# Varying a minibinder against an Xre/MbcA/ParS-like antitoxin

The target is the antitoxin Xre/MbcA/ParS-like toxin-binding domain-containing protein from Alphaproteobacteria.

Target sequence: MSKRQVENVLTQKEAQALCRAALRLLKNWELTDAEAQIVLGCNEIAFGNEQQSPSEDMLLRAHLLLGIHTQLRVLFVDKRRGYQWVRKPNQIFSGMSALEVMMQRGVEGILQVKEYLEAENAH

Starting minibinder: MSEEDKEEDREFENEALAVFASVYIRRAKERGDLKAAKEAEKGYKLAVKTNKAVAMKLFLQKAK

Backbone model:
């Protein structure tokens, strides 16, 4: 029984890779350090040199952000247009950018953006 | 883009795909959807071999 619960949790190696990839993604989106900290829900970010275990909340956010990236890579032939889309005001978000939604609403905002992109790619 | 920037970009895309696919496949297995897990693994292997956006689209379509 405890084995099954342990198997459902990310390994330490997986968690570290997830956070590292998410940080690189946010750099490609040209987020400032302050913006990246807000999106990931962490108070301190050591870019490229993490020695602390990420929180479960940060891991969830990181995974959702990579999901957004994969959806953008499908949606936009030119990946730079996908990177730029994150900051563009959008009527679907009542005039806010996807970045603003993610910063203001935390995990719910990141999920909202991901689900919108998934719906776009389904059609 | 410099040659170093292009190499870093390729490394990022490879890592992002690998990490996303690994977590997706783990979650599919956790919910008992072994068909989705197997299809996602096939799509990931194809995407790595071809290193193409088209293969990524196929992976995401099969990973539904």
């Amino acid at each position: 029984m405890s084995k099954r619960q342990v198997e459902n949790v990310l390994t330490q190696k997986e968690a570290q890779a997830l956070c590292r990839a998410a940080l690189r993604l946010l750099k490609n989106w040209e987020l400032t350090d302050a913006e990246a900290q807000i999106v990931l829900g962490c108070n301190e970010i050591a870019f490229g040199n993490e020695q602390q275990s990420p929180s479960e909340d940060m891991l969830l956010r990181a995974h959702l952000l990579l999901g957004i990236h994969t959806q953008l890579r499908v949606l936009f032939v030119d990946k730079r247009r996908g990177y730029q889309w994150v900051r563009k005001p959008n009527q679907i978000f009542s005039g806010m950018s996807a970045l603003e939604v993610m910063m203001q609403r935390g995990v719910e905002g990141i999920l909202q953006v991901k689900e919108y992109l998934e719906a776009e790619n389904a059609h | 883009m410099s040659e170093e920037d292009k190499e870093e970009d390729r490394e990022f895309e490879n890592e992002a795909l690998a990490v996303f696919a690994s977590v997706y496949i783990r979650r599919a297995k956790e919910r008992g959807d072994l068909k989705a897990a197997k299809e996602a693994e096939k799509g990931y292997k194809l995407a790595v071999k071809t290193n193409k956006a088209v293969a990524m689209k196929l992976f995401l379509q099969k990973a539904k």

Every structure and effect on binding here is computed, not measured, and reflects how a prediction model judges the interface.

## Phe20Leu

Phe20, on the binder's first helix, rests against the target's His63, Leu66, Gly67 and Thr70. The Phe20Leu candidate should bind far more tightly than the starting design, and becomes the best design so far.

Leucine keeps only target Leu66, while binder Glu15 gains contact with target Ala17 and Arg20. Replacing the phenyl ring may let the helix settle differently.

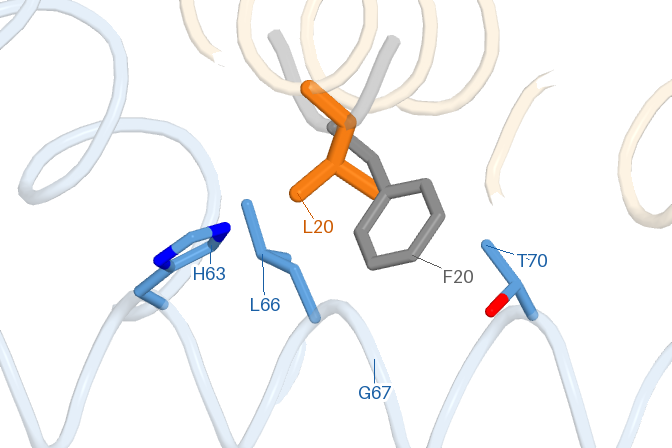
Phe20Leu beside target His63, Leu66, Gly67 and Thr70, with the old side chain gray, the new one orange and target residues blue. Here and below, any dashes link polar atoms that lie close in one sampled model; a bond that most other predictions lack is treated as absent in the text.

## Ala16Leu

One turn away, binder Ala16 touches target Leu66. With leucine here, binding is predicted to be much looser than for the best design so far.

Leu16 reaches target His69 as well as Leu66, but binder Glu15 loses its recent packing. Leucine's shape may fit poorly enough to nudge the helix.

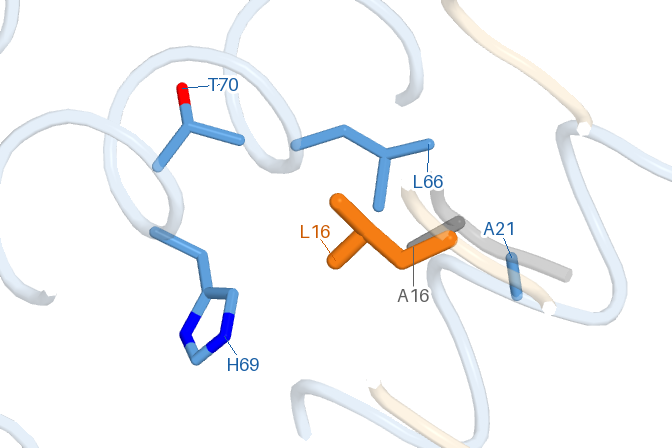
Ala16Leu with target Ala21, Leu66, His69 and Thr70.

## Asp5Glu + Lys57Leu + Lys64Ile

Binder Lys57, on the third helix, touches target Val74 and hydrogen-bonds to the target backbone at Asn121. Binder Asp5 and the terminal Lys64 have no steady partner. Predicted binding goes up, and all three mutations are carried forward.

Leu57 now meets target Thr70 and Ile64 meets target His63, while Glu5 stays free. Trading lysines for nonpolar side chains plausibly helps packing, though no single mutation can take the credit.

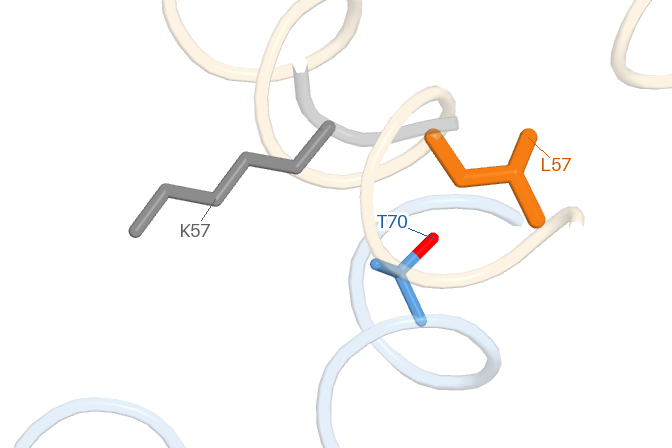
Lys57Leu near target Thr70, with the old binder overlaid on the new pose.

## Ser22Asn + Arg26Tyr

On the first helix, binder Ser22 grazes target Glu14. Binder Arg26 forms a salt bridge with that glutamate, touches target Thr11 and hydrogen-bonds to the backbone of target Val9. This pair of mutations greatly diminishes modelled binding.

Asn22 remains marginal, and Tyr26 finds no lasting contact. Losing arginine's charge pairing is the likely cost, although the two changes are not separated.

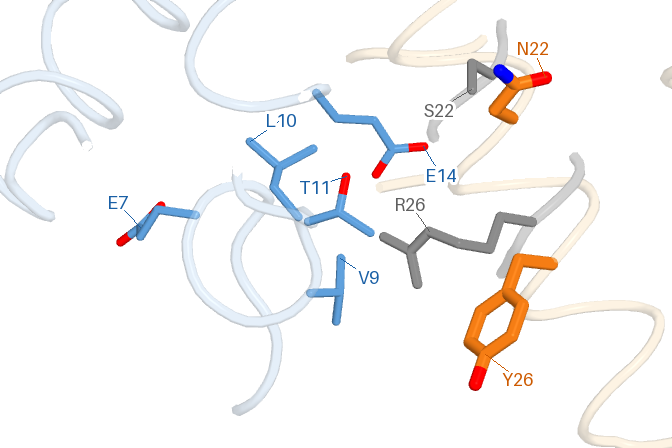
Ser22Asn + Arg26Tyr with target Glu7, Val9, Leu10, Thr11 and Glu14.

## Asp9Gly + Arg26Glu + Ile64Met

Binder Asp9 pairs with target Lys79 and hydrogen-bonds to target Asn28 and Tyr83. Arg26 holds target Glu14, and Ile64 touches target His63. The candidate carrying these mutations is predicted to underperform the best design so far.

Gly9 only skims target Asn28, and neither Glu26 nor Met64 has a stable partner. An acid near target Glu14 may be repelled, but any of these losses could contribute.

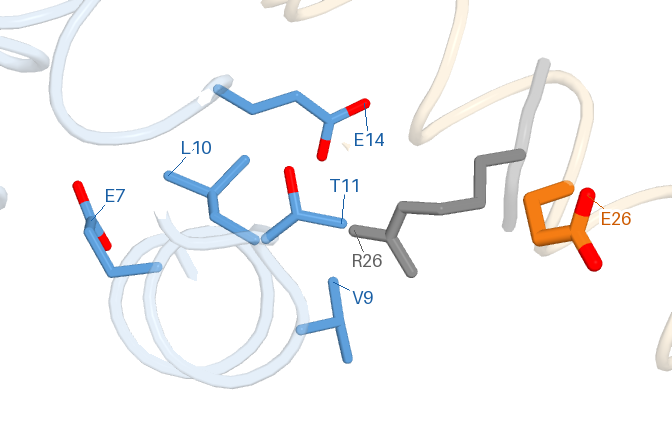
Arg26Glu with target Glu7, Val9, Leu10, Thr11 and Glu14.

## Glu30Gly + Val54Gln

Binder Glu30 lies against the like-charged target Glu7, while Val54, on the third helix, leans on target Arg73. Versus the best design so far, this candidate is expected to bind far worse.

Gly30 hardly reaches target Glu7, Gln54 has no steady contact, and binder Leu58 leaves target Val74. Any relief of repulsion seems outweighed by lost packing or by glycine's tendency to loosen helices.

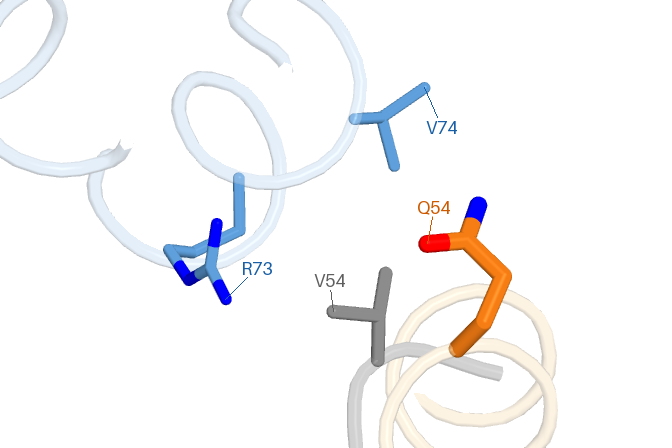
Val54Gln beside target Arg73 and Val74.

## Glu8Gly

Binder Glu8, early in the first helix, hydrogen-bonds through its backbone to target Arg24. The Glu8Gly candidate should bind less tightly than the best design so far.

Gly8 only brushes that arginine. Glycine may make the helix less steady, and it removes a negative charge near a positive target residue.

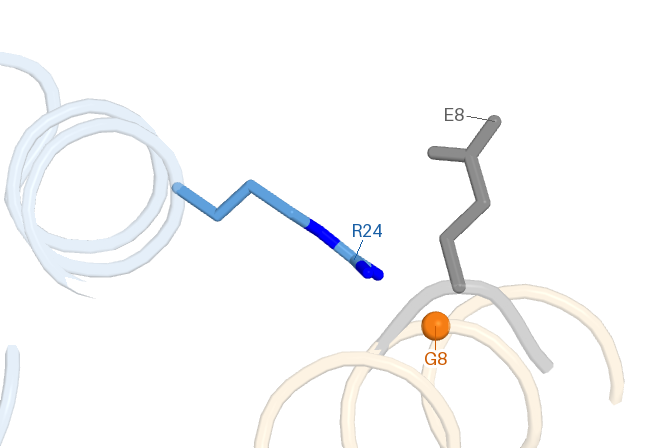
Glu8Gly beside target Arg24.

## Val54Pro

Proline replaces binder Val54, which sits against target Arg73. The prediction is for looser binding than the best design so far.

Pro54 keeps that contact, but binder Leu58 loses target Val74 and binder Gln61 picks up target His63. Proline lacks a backbone amide hydrogen and may distort the third helix.

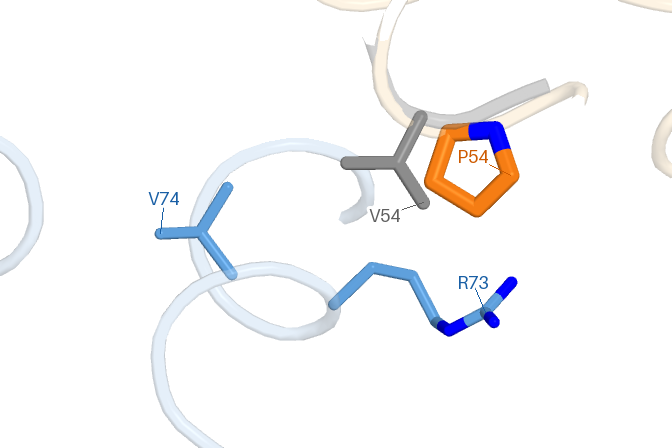
Val54Pro beside target Arg73 and Val74.

## Glu5His

Glu5, near the start of the binder's first helix, has no consistent target contact. With histidine in its place, computed binding moves downward.

His5 has no partner either, and binder Glu13 loses its salt bridge to target Lys79. Direct contacts explain little, though negative charge may be useful near the target's Lys79 and Arg80.

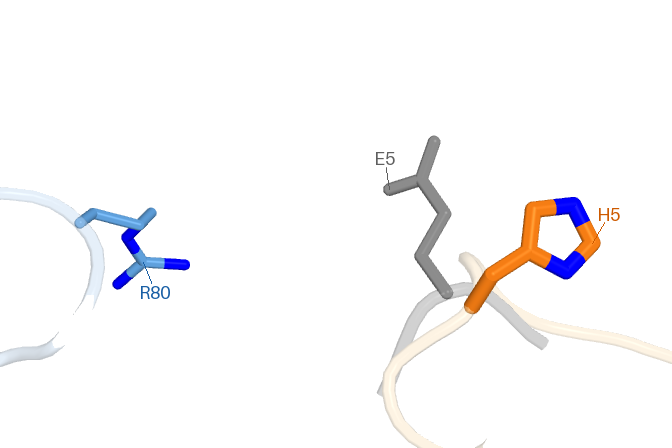
Glu5His near target Arg80.

## Glu13Tyr

On the first helix, binder Glu13 hydrogen-bonds to target His69 and forms salt bridges with target Arg73 and Lys79. Predicted binding is sharply reduced by tyrosine.

The model cannot place this candidate with confidence, so its contacts are unknown. A bulky ring may be hard to accommodate among these polar side chains.

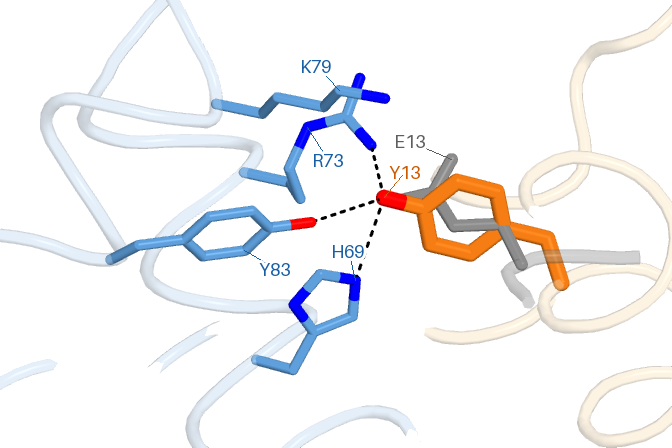
Glu13Tyr with target His69, Arg73, Lys79 and Tyr83.

## Val54Gln

Binder Val54, the neighbor of target Arg73, now changes to glutamine on its own. This candidate falls far short of the best design so far in modelled binding.

Gln54 touches the arginine and hydrogen-bonds to its side chain and backbone, so the contacts do not explain the drop. A compact nonpolar residue that preserves the helix may simply suit this position better.

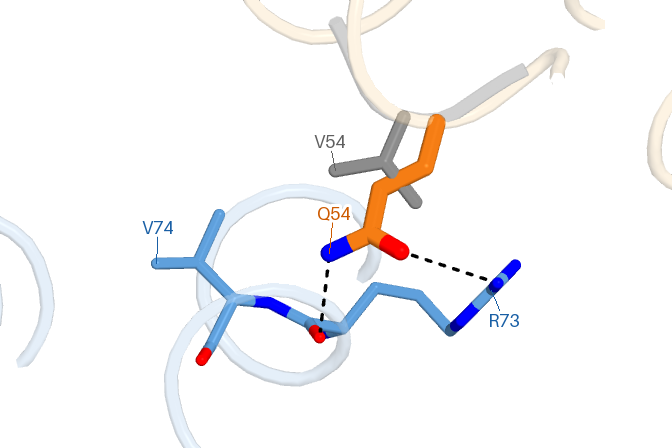
Val54Gln with target Arg73 and Val74.

## Phe12Leu + Val19Ile

On the first helix, binder Phe12 nestles among target Arg24, Leu25, Leu66 and His69, while Val19 touches target Glu14, Ala17 and Leu18. Against the best design so far, the pair is predicted to bind much worse.

Leu12 contacts target Ala21, Arg24 and Leu25 but no longer Leu66 or His69, and Ile19 loses target Glu14. The aromatic ring probably spans this patch better than leucine, though Ile19 may share the blame.

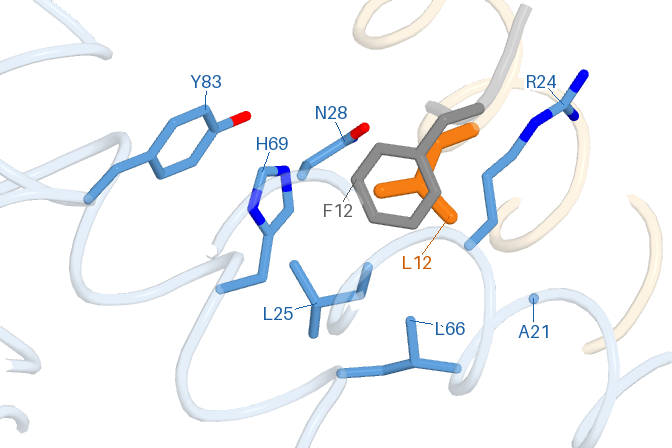
Phe12Leu with target Ala21, Arg24, Leu25, Asn28, Leu66, His69 and Tyr83.

## Leu20Tyr

In the best design so far, binder Leu20 makes only glancing contact with target Leu18 and His63. The Leu20Tyr candidate should bind more tightly, and the mutation is kept.

Tyr20 packs against target Leu18, His63 and Leu66 and hydrogen-bonds to the histidine. Binder Gln61 also gains hydrogen bonds to target Thr70 and the Leu66 backbone. Tyrosine's hydroxyl may anchor the ring in a way the original phenylalanine could not.

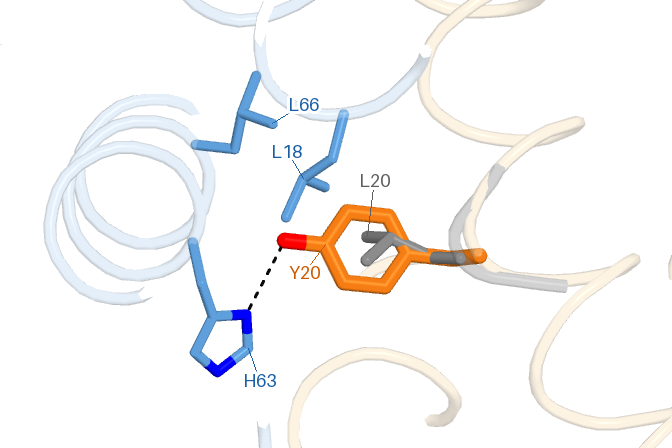
Leu20Tyr with target Leu18, His63 and Leu66.

## Tyr20His

Histidine replaces binder Tyr20, which contacts target Leu18, His63 and Leu66. Binding is expected to be far looser than for the best design so far.

His20 retains only target Leu66, and the binder shifts on the target. The smaller, more polar ring probably cannot supply both the nonpolar packing and the reach to target His63.

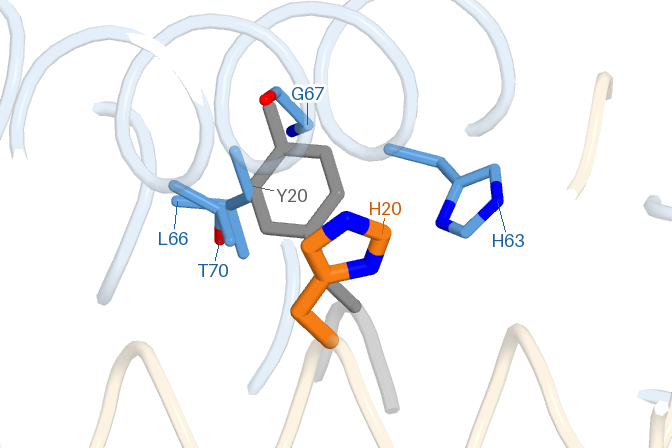
Tyr20His with target His63, Leu66, Gly67 and Thr70, the old binder overlaid on the new pose.

## Asp9Glu + Glu13Tyr + Gln61Thr

Binder Asp9 contacts target Lys79 and Tyr83, Glu13 engages target His69, Arg73 and Lys79, and Gln61 hydrogen-bonds to target Leu66 and Thr70. Predicted binding heads steeply downward.

Glu9 forms salt bridges with target Arg73 and Lys79, and Tyr13 hydrogen-bonds to target His69 and Arg73, but the shorter Thr61 loses glutamine's hydrogen bonds. Tyr13 is a reasonable suspect, given how it fares alone.

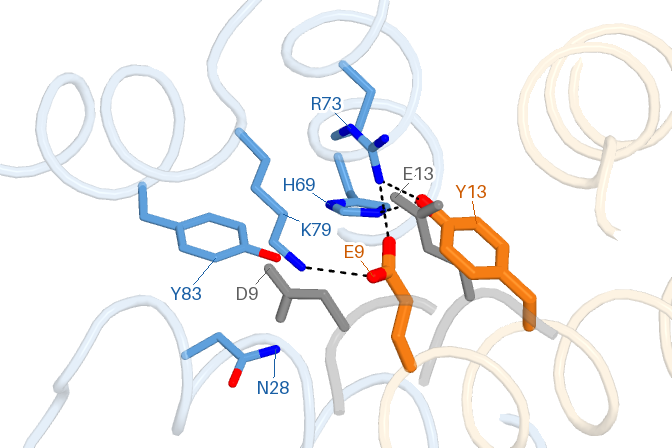
Asp9Glu + Glu13Tyr with target Asn28, His69, Arg73, Lys79 and Tyr83.

## Val19Phe

Binder Val19 rests on target Ala17 and Leu18. Modelled binding is essentially unaffected by phenylalanine, so valine stays.

Phe19 adds target Leu10 and Glu14, but binder Tyr20 loses target Leu18 and binder Arg27 loses target Val9. The gains and losses may cancel.

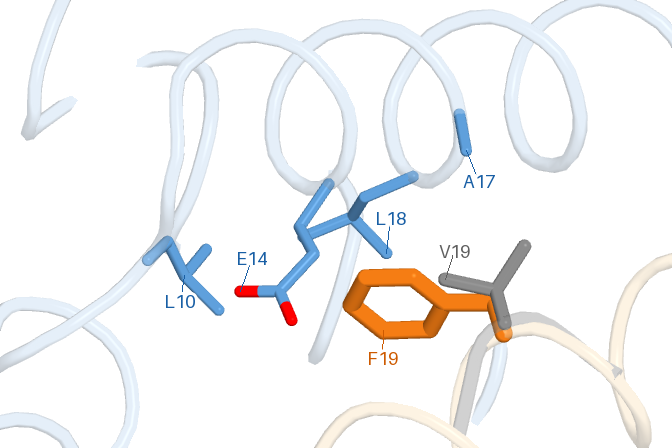
Val19Phe with target Leu10, Glu14, Ala17 and Leu18.

## Ala16Ile

Binder Ala16 now scarcely reaches target Ala21 and Leu66. Carrying isoleucine here, the binder is predicted to outperform the best design so far, and takes its place.

Ile16 packs against target Leu66. Isoleucine branches closer to the backbone than leucine and may fill the gap without pressing toward target His69. The two are tried in different backgrounds, however, so shape may not be the whole explanation.

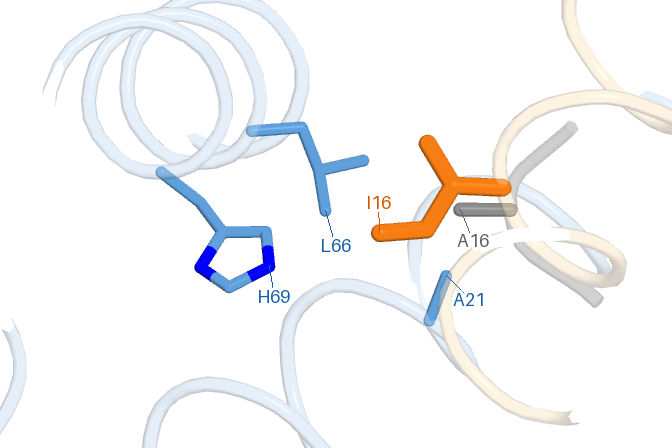
Ala16Ile with target Ala21, Leu66 and His69.

## Glu5Asp + Glu13Gly

Binder Glu5 now forms a salt bridge with target Arg80, while Glu13 hydrogen-bonds to target His69 and pairs with target Arg73. Versus the best design so far, this candidate is computed to bind better, and both mutations are kept.

Asp5 retains target Arg80 and adds packing and a backbone hydrogen bond with target Lys79. Gly13 has no lasting contact, but binder Glu8 gains salt bridges to target Arg24 and Lys79. The smaller residues may let nearby acids pair more favorably, though neither mutation is tested alone.

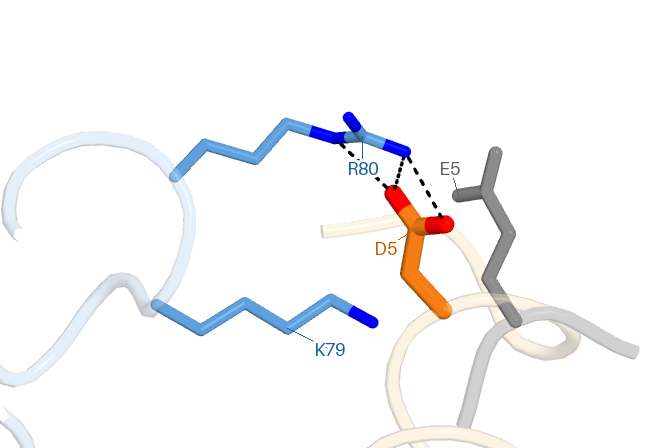
Glu5Asp beside target Lys79 and Arg80.

## Arg27Ile

Late in the first helix, binder Arg27 touches Val9 in a target loop. The Arg27Ile candidate should bind about as well as the best design so far, and arginine stays.

Ile27 touches the same valine, suggesting that this contact depends on nonpolar surface more than on charge.

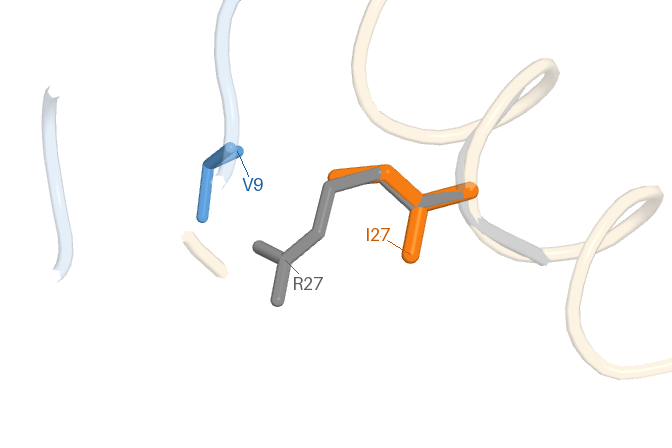
Arg27Ile beside target Val9.

## The overall best design

The Glu5Asp + Glu13Gly candidate ranks highest, with a confidently modelled interface and far better predicted binding than the start. Because position 5 returns to aspartate, its net changes are Glu13Gly + Ala16Ile + Phe20Tyr + Lys57Leu + Lys64Ile.

Final sequence: MSEEDKEEDREFGNEILAVYASVYIRRAKERGDLKAAKEAEKGYKLAVKTNKAVAMLLFLQKAI

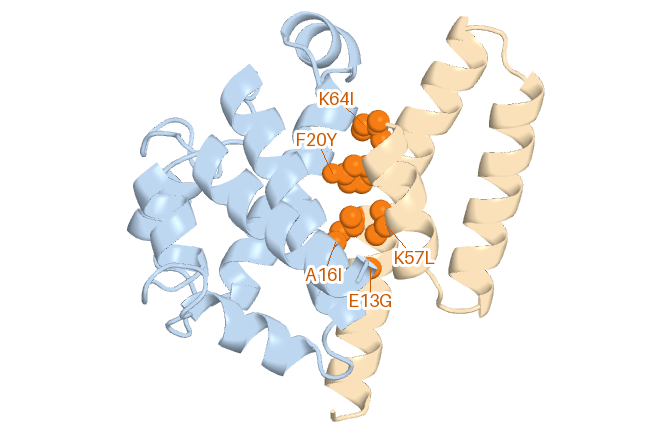
The whole final complex, with the target pale blue, the binder pale orange and side chains that differ from the start as orange spheres.

## What this target wants from a binder

The predictions favor a first helix with a nonpolar middle. Binder Phe12, Ile16, Val19 and Tyr20 cover the target surface around Leu18, Leu25 and Leu66, and tyrosine adds a hydrogen bond to target His63. Position 19 also tolerates phenylalanine, and position 27, farther along, accepts arginine or isoleucine.

They also favor complementary charges on either side. Acids at binder positions 5, 8, 9, 11 and 15 face the target's Arg24, Arg73, Lys79 and Arg80, while binder Arg26 pairs with target Glu14. On the third helix, the preferred design uses Val54 and Leu58 for packing and Gln61 for hydrogen bonds.

The predictions disfavor binder histidine at 5 or 20, glycine at 8, tyrosine at 13, leucine at 16, and glutamine or proline at 54, along with the tested combinations that replace Phe12 or Arg26. Extra contacts are an unreliable guide: Gln54 can add hydrogen bonds and still rank far lower, while the best design gives up Glu13's side chain altogether.